Fitting a nanobody to a winged helix domain

Binding a surface that mixes small hydrophobic side chains with polar groups and exposed backbone is a problem of compensation. A binder gains by covering the hydrophobic parts, but it must replace the hydrogen bonds that the polar parts would otherwise make with water. The site considered here, on a winged helix-turn-helix domain-containing protein from Methanobrevibacter, poses this problem across its strands and the neighboring loops and helices.

The target sequence is: MLFDIPLCTIIEDEEISDEELEKLLDELEDLTDEKQDMEIISLLSRSKKRLEVLESLKNENKIPSVISKDINDSSHHISKYLKTLKESGLVVCLNENDKRYRYYSITPKGTKYLNIVKNKK

The starting nanobody is: QVQLQESGGGLVQPGGSLRLSCAASGSSFKDMLMGWYRQAPGKQREQVATINWNGNAYYADSVKGRFTISRDNAKNTVYLQMNSLKPEDTAVYYCNALDQGSGSIAYESWGQGTQVTVSS

Structure prediction before any mutation:
Amino acid sequence: MLFDIPLCTIIEDEEISDEELEKLLDELEDLTDEKQDMEIISLLSRSKKRLEVLESLKNENKIPSVISKDINDSSHHISKYLKTLKESGLVVCLNENDKRYRYYSITPKGTKYLNIVKNKK
Amino acid sequence: QVQLQESGGGLVQPGGSLRLSCAASGSSFKDMLMGWYRQAPGKQREQVATINWNGNAYYADSVKGRFTISRDNAKNTVYLQMNSLKPEDTAVYYCNALDQGSGSIAYESWGQGTQVTVSS
């Protein structure tokens, strides 16, 4: 929740330059990033299948039917896993506007968390 | 955030070629999903091509085999080589960057666009 960000006393009553305001907004983003990191680690730690999807995408882009074969699960389930992984920024779709075939790619963020969770197990 | 500046548009005859460039500034280019989109008058913006951080590319069916997207991470630039141009390729072409490489907040940036006109 963005309401969990510290109210910080930084200087709302003083002259804040545009540069200073942007720096404060960046610091607020860092705090929300730590919270998001914990949520992503929790998601992946609770879901072996989502980890397997990320691992299937580690070295190449794939459509859901190929991922389905890689992890031996239905295409319906794969689409569900991909939706939540995409909402978390761990995968992207390369061709959102193509309604026939959608290629997915693991993001640098997805690679980071895949490695974190795998190394803790 | 990243700032994007397109160049290379212009007027060309059917069958001709153009190369679009998109220079990125202000952040970590190598971790971005880069893309080219286009919008003809009265139509919705459509995806033309995307290229990820590993150089893997996607192309819309209408341009596949004629257009090539590429990136040069040393120059923070993405290119679109457009060959065998057709009148239906006439549009404003936009560069797009999606930054998901750091933090929990993704940033999407768009260029101002460059006009490509294919006409005899």
């Amino acid at each position: 929740m963005l309401f969990d960000i510290p109210l910080c006393t930084i200087i709302e009553d003083e002259e804040i330059s545009d540069e200073e305001l942007e720096k404060l907004l960046d610091e607020l983003e860092d705090l929300t990033d730590e919270k998001q990191d914990m949520e992503i680690i929790s998601l992946l730690s609770r879901s072996k299948k989502r980890l397997e999807v990320l691992e299937s995408l580690k070295n190449e882009n794939k459509i859901p039917s190929v991922i389905s074969k890689d992890i031996n699960d239905s295409s319906h389930h794969i689409s569900k896993y991909l939706k939540t992984l995409k909402e978390s920024g761990l995968v992207v779709c390369l061709n959102e506007n193509d309604k026939r075939y959608r290629y997915y790619s693991i993001t640098p963020k997805g690679t980071k968390y895949l490695n974190i969770v795998k190394n803790k197990k | 955030q990243v700032q994007l500046q397109e160049s290379g548009g212009g007027l060309v005859q059917p069958g001709g070629s153009l190369r679009l460039s998109c220079a990125a500034s202000g952040s970590s280019f190598k971790d971005m999903l880069m893309g080219w989109y286009r919008q003809a008058p009265g139509k919705q913006r459509e995806q033309v091509a995307t290229i990820n951080w590993n150089g893997n590319a996607y192309y819309a069916d209408s341009v596949k085999g004629r257009f090539t997207i590429s990136r040069d991470n040393a120059k923070n630039t993405v290119y679109l080589q457009m060959n065998s141009l057709k009148p239906e390729d006439t549009a404003v072409y936009y560069c797009n960057a999606l930054d998901q490489g750091s933090g929990s907040i993704a940033y999407e940036s768009w260029g101002q666009g460059t006009q490509v006109t294919v006409s005899s």

Residues are numbered sequentially along each chain, without an antibody numbering scheme. Every structure is predicted, and every outcome comes from comparing computed interfaces, so nothing here is measured. Each round mutates the working design, meaning the best nanobody so far.

In the starting model, the nanobody's second binding loop, CDR2, meets the target through T50, N52, W53 and Y58. CDR1 contributes D31 and L33, CDR3 contributes Q100 and G103, and the framework adds Q47 and D61.

Round 1 introduces W53V/G103E, which is disfavored by the calculation. Binder W53 originally lies against target V92, I106, T107 and P108 and hydrogen-bonds to the I106 backbone, while the backbone of binder G103 bonds to target K109. The variant cannot be placed reliably. Valine lacks the broad ring and its NH donor, a plausible cost, although the glutamate may also matter.

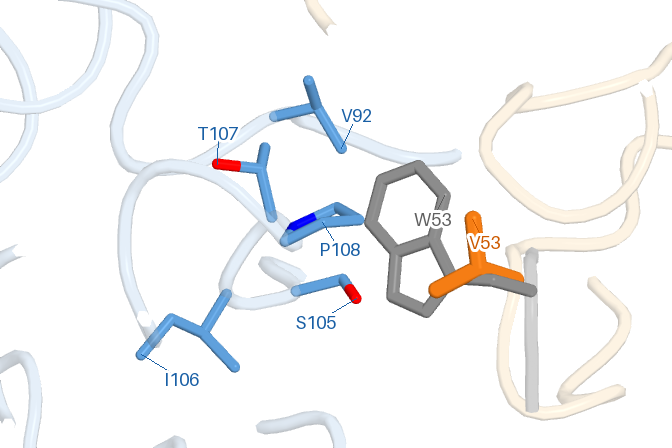
W53V is overlaid on the earlier pose, with the old side chain gray, the new one orange and target V92, S105, I106, T107 and P108 blue. Each close-up shows one of several predicted models, with close polar atoms joined by dashes; the text goes by what most predictions agree on, which may be fewer bonds.

Round 2 tests D31G/L98I/I105V, and it underperforms in silico. Beforehand, binder D31 rests on target P108, binder L98 grazes target V92, and binder I105 has no consistent partner. Glycine removes the side chain that meets the proline, but without a dependable model of the variant, the cause stays open.

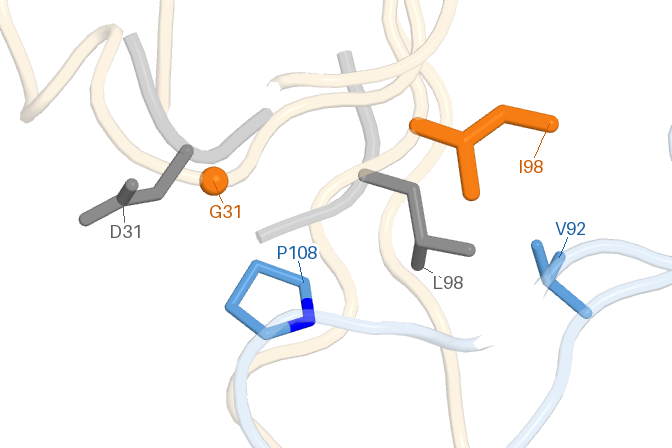
D31G and L98I are shown with target V92 and P108.

In round 3, Q100R/S104P is disfavored by the calculation. In CDR3, Q100 had been lying against target G89 and V92, with S104 just reaching target T32 and Q36. The new binding geometry is uncertain. Arginine adds length and charge at an uncharged contact, and proline restricts the loop, so either could be responsible.

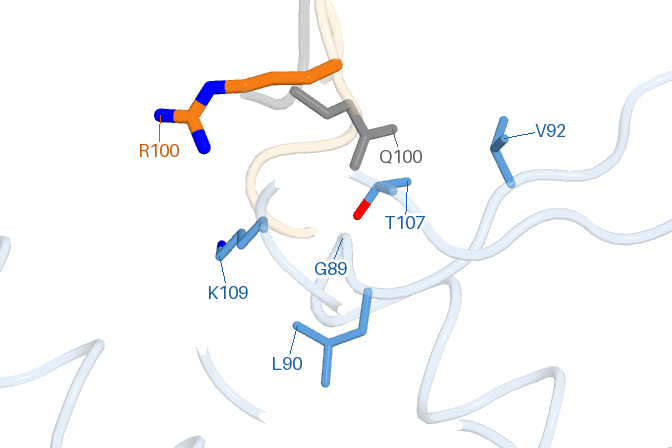
Q100R appears beside target G89, L90, V92, T107 and K109.

Round 4 combines W53I/Y58N/S104Y and underperforms in silico, giving no trustworthy placement. Both aromatic residues of CDR2 are removed: W53 from its patch around target P108, and Y58 from target L94 and N95, where it also hydrogen-bonds to target D98. The smaller replacements probably cover less surface, while the effect of tyrosine at binder position 104 cannot be separated.

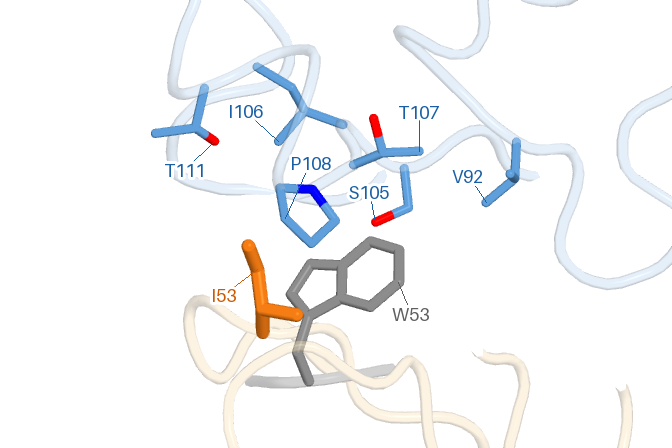
W53I is drawn among target V92, S105, I106, T107, P108 and T111.

Round 5 brings Y58F/L98I/Y107K, which the calculation disfavors, so the starting nanobody remains the working design. Phenylalanine keeps the ring of binder Y58 but lacks the hydroxyl for bonding to target D98. Binder L98 and Y107 had little or no target contact, though they might support CDR3. The predicted complex is too uncertain to distinguish these explanations.

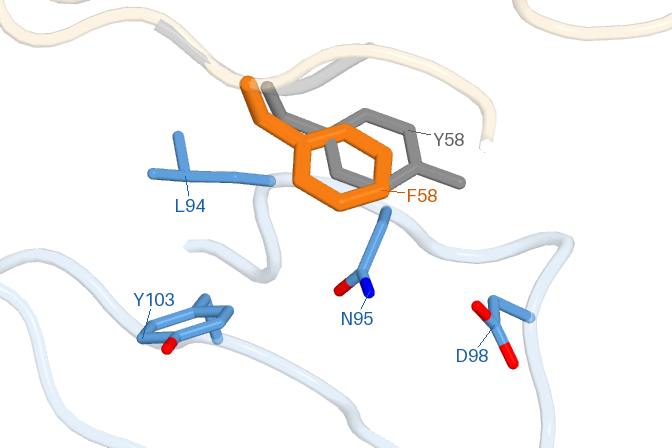
Y58F is shown with target L94, N95, D98 and Y103.

Round 6 introduces N56G/Y58W, which outperforms in silico and becomes the working design. Binder W58 gives up the hydrogen bond to target D98, keeps the packing on target L94 and N95, and extends to target Y103. That bond is evidently dispensable here, perhaps because the larger ring compensates. Binder position 56 only brushes target N61 before and after, but glycine may ease the turn of CDR2.

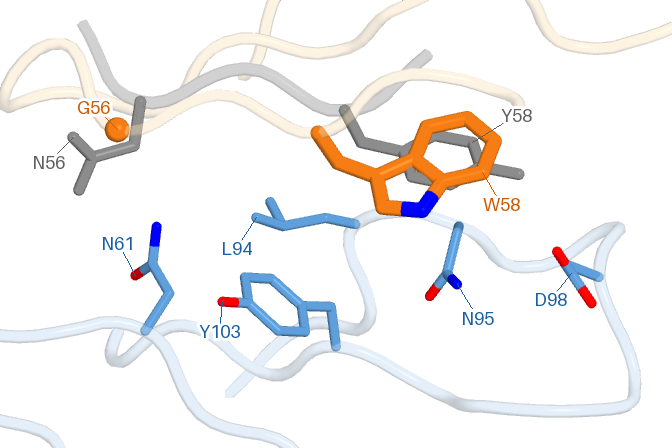
Y58W and N56G appear with target N61, L94, N95, D98 and Y103.

In round 7, T50S/G56I is strongly disfavored by the calculation. Binder T50 had both hydrogen-bonded to the backbone of target L94 and packed against that residue. Serine lacks threonine's methyl group, while isoleucine puts a branched side chain in place of glycine near target N61. Lost packing and loop strain are both plausible, but no reliable structure emerges to check them.

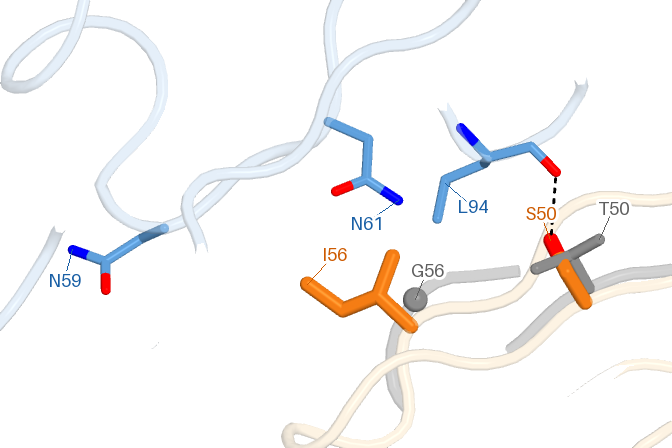
T50S and G56I are shown near target N59, N61 and L94.

Round 8 tests N54Q/A57P, and the calculation favors it, so both mutations are carried forward. Neither CDR2 position had a steady partner; now Q54 lightly touches target K58, and P57 target N61. Meanwhile, binder Q100 loses its packing on target V92. These contacts hardly explain the gain, which may instead come from proline steadying the loop.

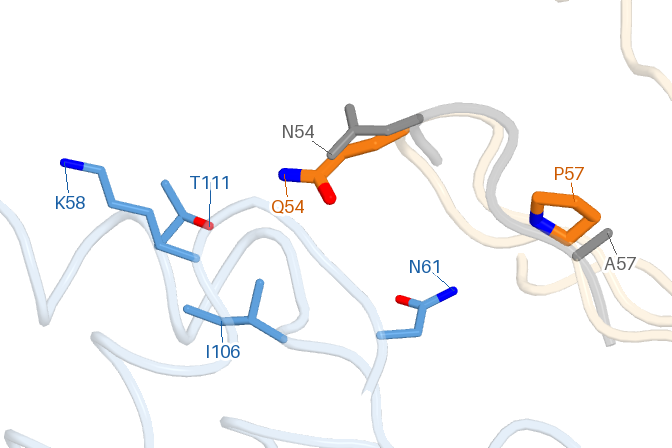
N54Q and A57P are drawn with target K58, N61, I106 and T111.

With T50S/G103D, round 9 underperforms in silico. Binder S50 retains the hydrogen bond to the target L94 backbone but loses the packing, as expected when a hydroxyl stays and a methyl goes. Binder D103 also loses the glycine's faint contacts with target Q36 and K109. The methyl therefore looks useful, although it is not tested alone.

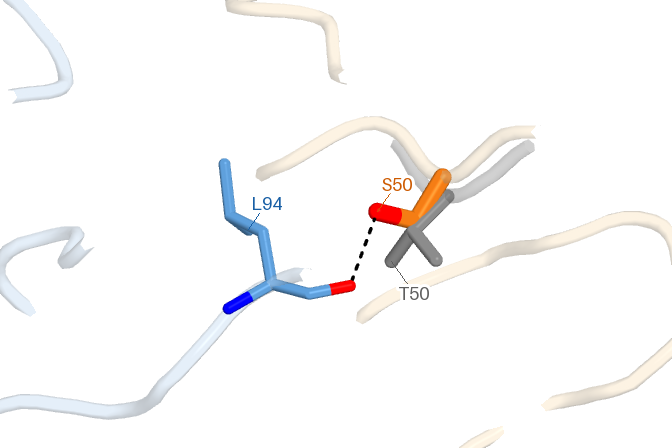
T50S is shown beside target L94.

Round 10 makes W53K/G56F, which underperforms by a wide margin in silico and leaves the binding geometry unresolved. Binder W53 had been covering target V92, T107 and P108, an uncharged patch that probably suits a flat ring better than a flexible, charged lysine. Phenylalanine at binder position 56 may also crowd target N61 or distort the turn.

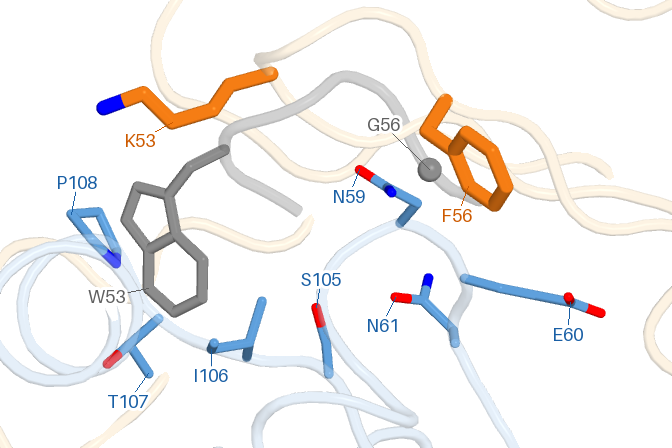
W53K and G56F appear with target N59, E60, N61 and S105 through P108.

In round 11, the calculation strongly disfavors G56A/P57K. Binder A56 still grazes target N61, but K57 does not. Elsewhere, binder N52 loses its hydrogen bond to target N61, and binder L33 its packing on target L94. Binder W53 regains its bond to the target I106 backbone and binder Q100 its packing on target V92, without rescuing the design. Such scattered changes suggest that the glycine-proline pair influences how the whole nanobody sits.

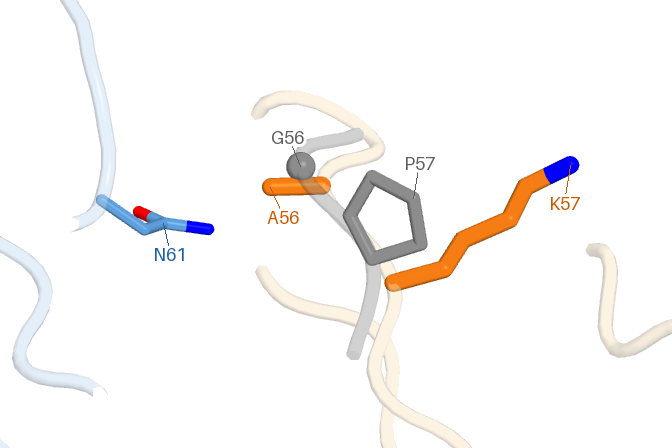
G56A and P57K are shown next to target N61.

Round 12 tries D31Y/W58Y/G103A, which performs about equally in silico and is not adopted. Binder Y31 gains packing on target P108, binder Y58 covers the same residues as the tryptophan, and A103 loses the glycine's light contacts. Binder W53 exchanges target V92 for T111 and bonds to the I106 backbone, while binder T50 stops packing on target L94. Gains and losses appear to cancel.

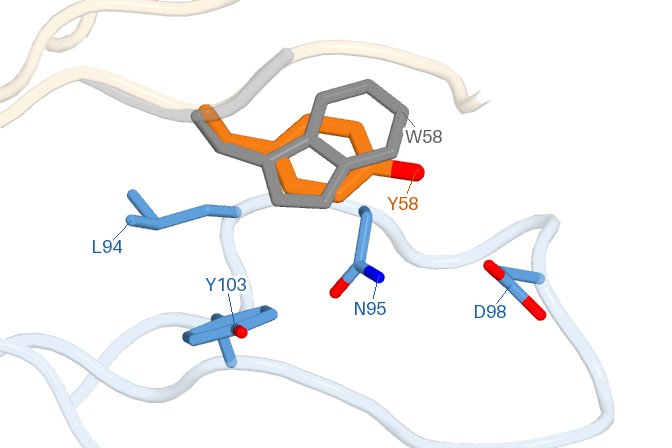
W58Y is drawn against target L94, N95, D98 and Y103.

Round 13 introduces N52D/G56A/P57F and is heavily disfavored by the calculation. Binder N52 had hydrogen-bonded to target N61 and S105. Aspartate has a similar shape, but it carries a charge and lacks the amide's donor group. The glycine-proline pair is also replaced, and with no dependable placement, the loss cannot be pinned on N52D.

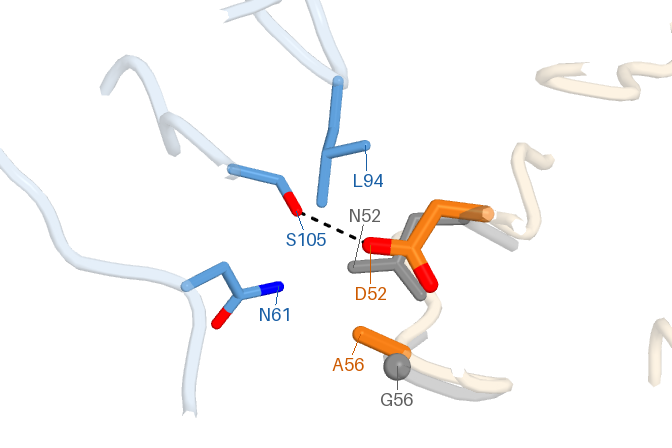
N52D and G56A appear with target N61, L94 and S105.

In round 14, D31F/M32V/S104P outperforms in silico and becomes the working design. In CDR1, V32 settles against target V92 and T107, where methionine had no steady contact, while F31 finds no partner. Binder P104 skims target Q36 and E87. Binder N52 adds packing on target S105, and binder W53 shifts from target V92 to T111 and bonds to the I106 backbone. Compact valine may be covering the surface that the tryptophan vacates, though the three mutations share the result.

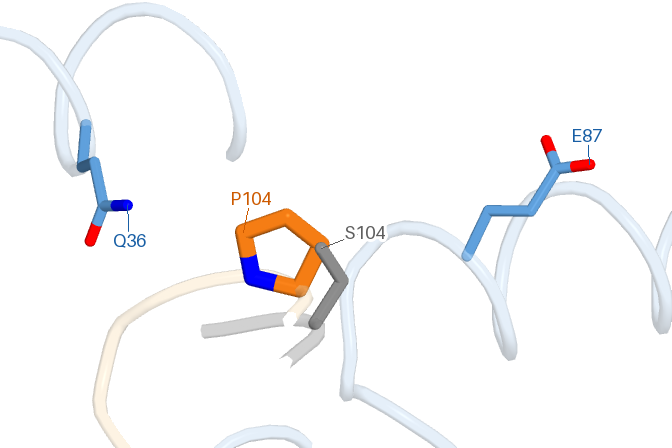
S104P is shown with target Q36 and E87.

Round 15 tests L33Y/L98R/D99E, which is favored by the calculation and carried forward. Binder Y33 covers target V92 and L94 as leucine did, binder R98 just reaches target V92, and position 99 of the binder still has no steady contact. The clearer changes lie elsewhere. The binder G56 backbone now hydrogen-bonds to target N61, and binder Q100 to target T107 and the G89 backbone. These bonds may outweigh the loss of binder N52's packing on target S105 and of the salt bridge from binder D61 to target R100.

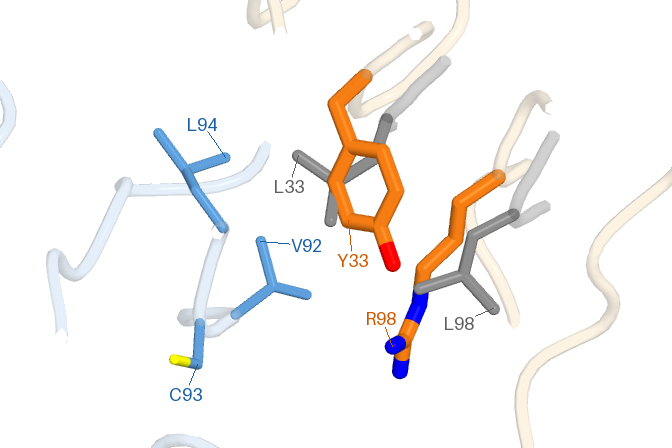
L33Y and L98R are drawn beside target V92, C93 and L94.

Round 16 makes Y33L/W58Y/R98L, which underperforms greatly in silico. Binder L33 and L98 keep their predecessors' contacts, while binder Y58 trades target Y103 for packing on target L94 and a hydrogen bond to target D98. The salt bridge and the packing of binder N52 return, but the bond from binder G56 to target N61 disappears. The contacts only partly explain so large a drop; the bulkier residues may together seat CDR2 better.

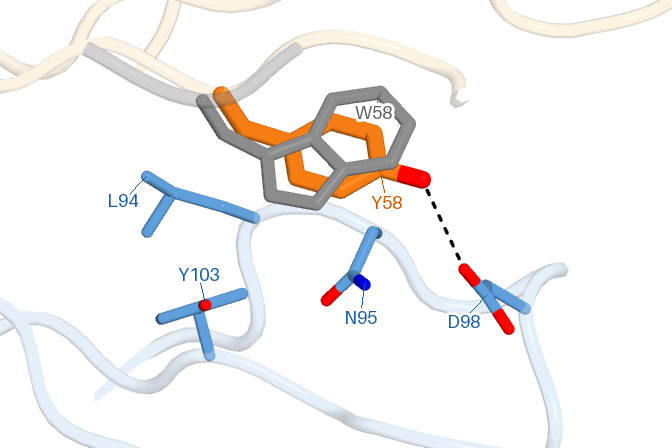
W58Y appears with target L94, N95, D98 and Y103.

The best design overall is that of round 15, which carries D31F/M32V/L33Y/N54Q/N56G/A57P/Y58W/L98R/D99E/S104P. It far outperforms the starting nanobody in silico, and its interface is predicted with confidence.

Its sequence is: QVQLQESGGGLVQPGGSLRLSCAASGSSFKFVYMGWYRQAPGKQREQVATINWQGGPWYADSVKGRFTISRDNAKNTVYLQMNSLKPEDTAVYYCNAREQGSGPIAYESWGQGTQVTVSS

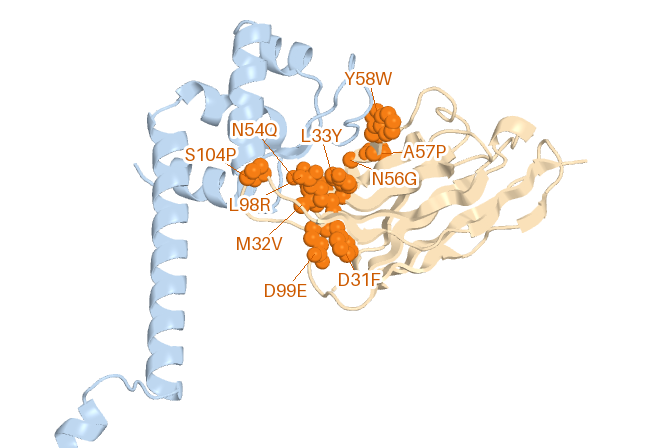
The whole final complex shows the target in pale blue, the binder in pale orange and the side chains that differ from the start as orange spheres.

For this target, the predictions favor broad aromatic and compact aliphatic side chains over the strands and the adjoining surface. Binder W53 covers target T107, P108 and T111, and binder W58 covers target N95 and Y103, although tyrosine serves about as well at position 58 in one combination. Binder V32, Y33 and T50 together cover the hydrophobic target residues V92 and L94.

Around this packing, the models favor neutral hydrogen-bonding groups, often directed at the target's backbone. Binder Q47 bonds to the main chain of target L94, binder Q54 to that of K58, binder W53 to that of I106, and binder Q100 to those of G89 and K109, as well as to target T107. The amide of binder N52 engages target N61 and S105, and the nearby G56 and P57 probably shape CDR2. The salt bridge to target R100 appears expendable.

Because the mutations come in groups, advice on any single position remains an inference. With that limit, the predictions argue against replacing binder W53 with a smaller or charged residue, trimming T50 to serine, putting a charge at binder positions 52, 100 or 103, and especially giving up the glycine-proline pair at 56 and 57.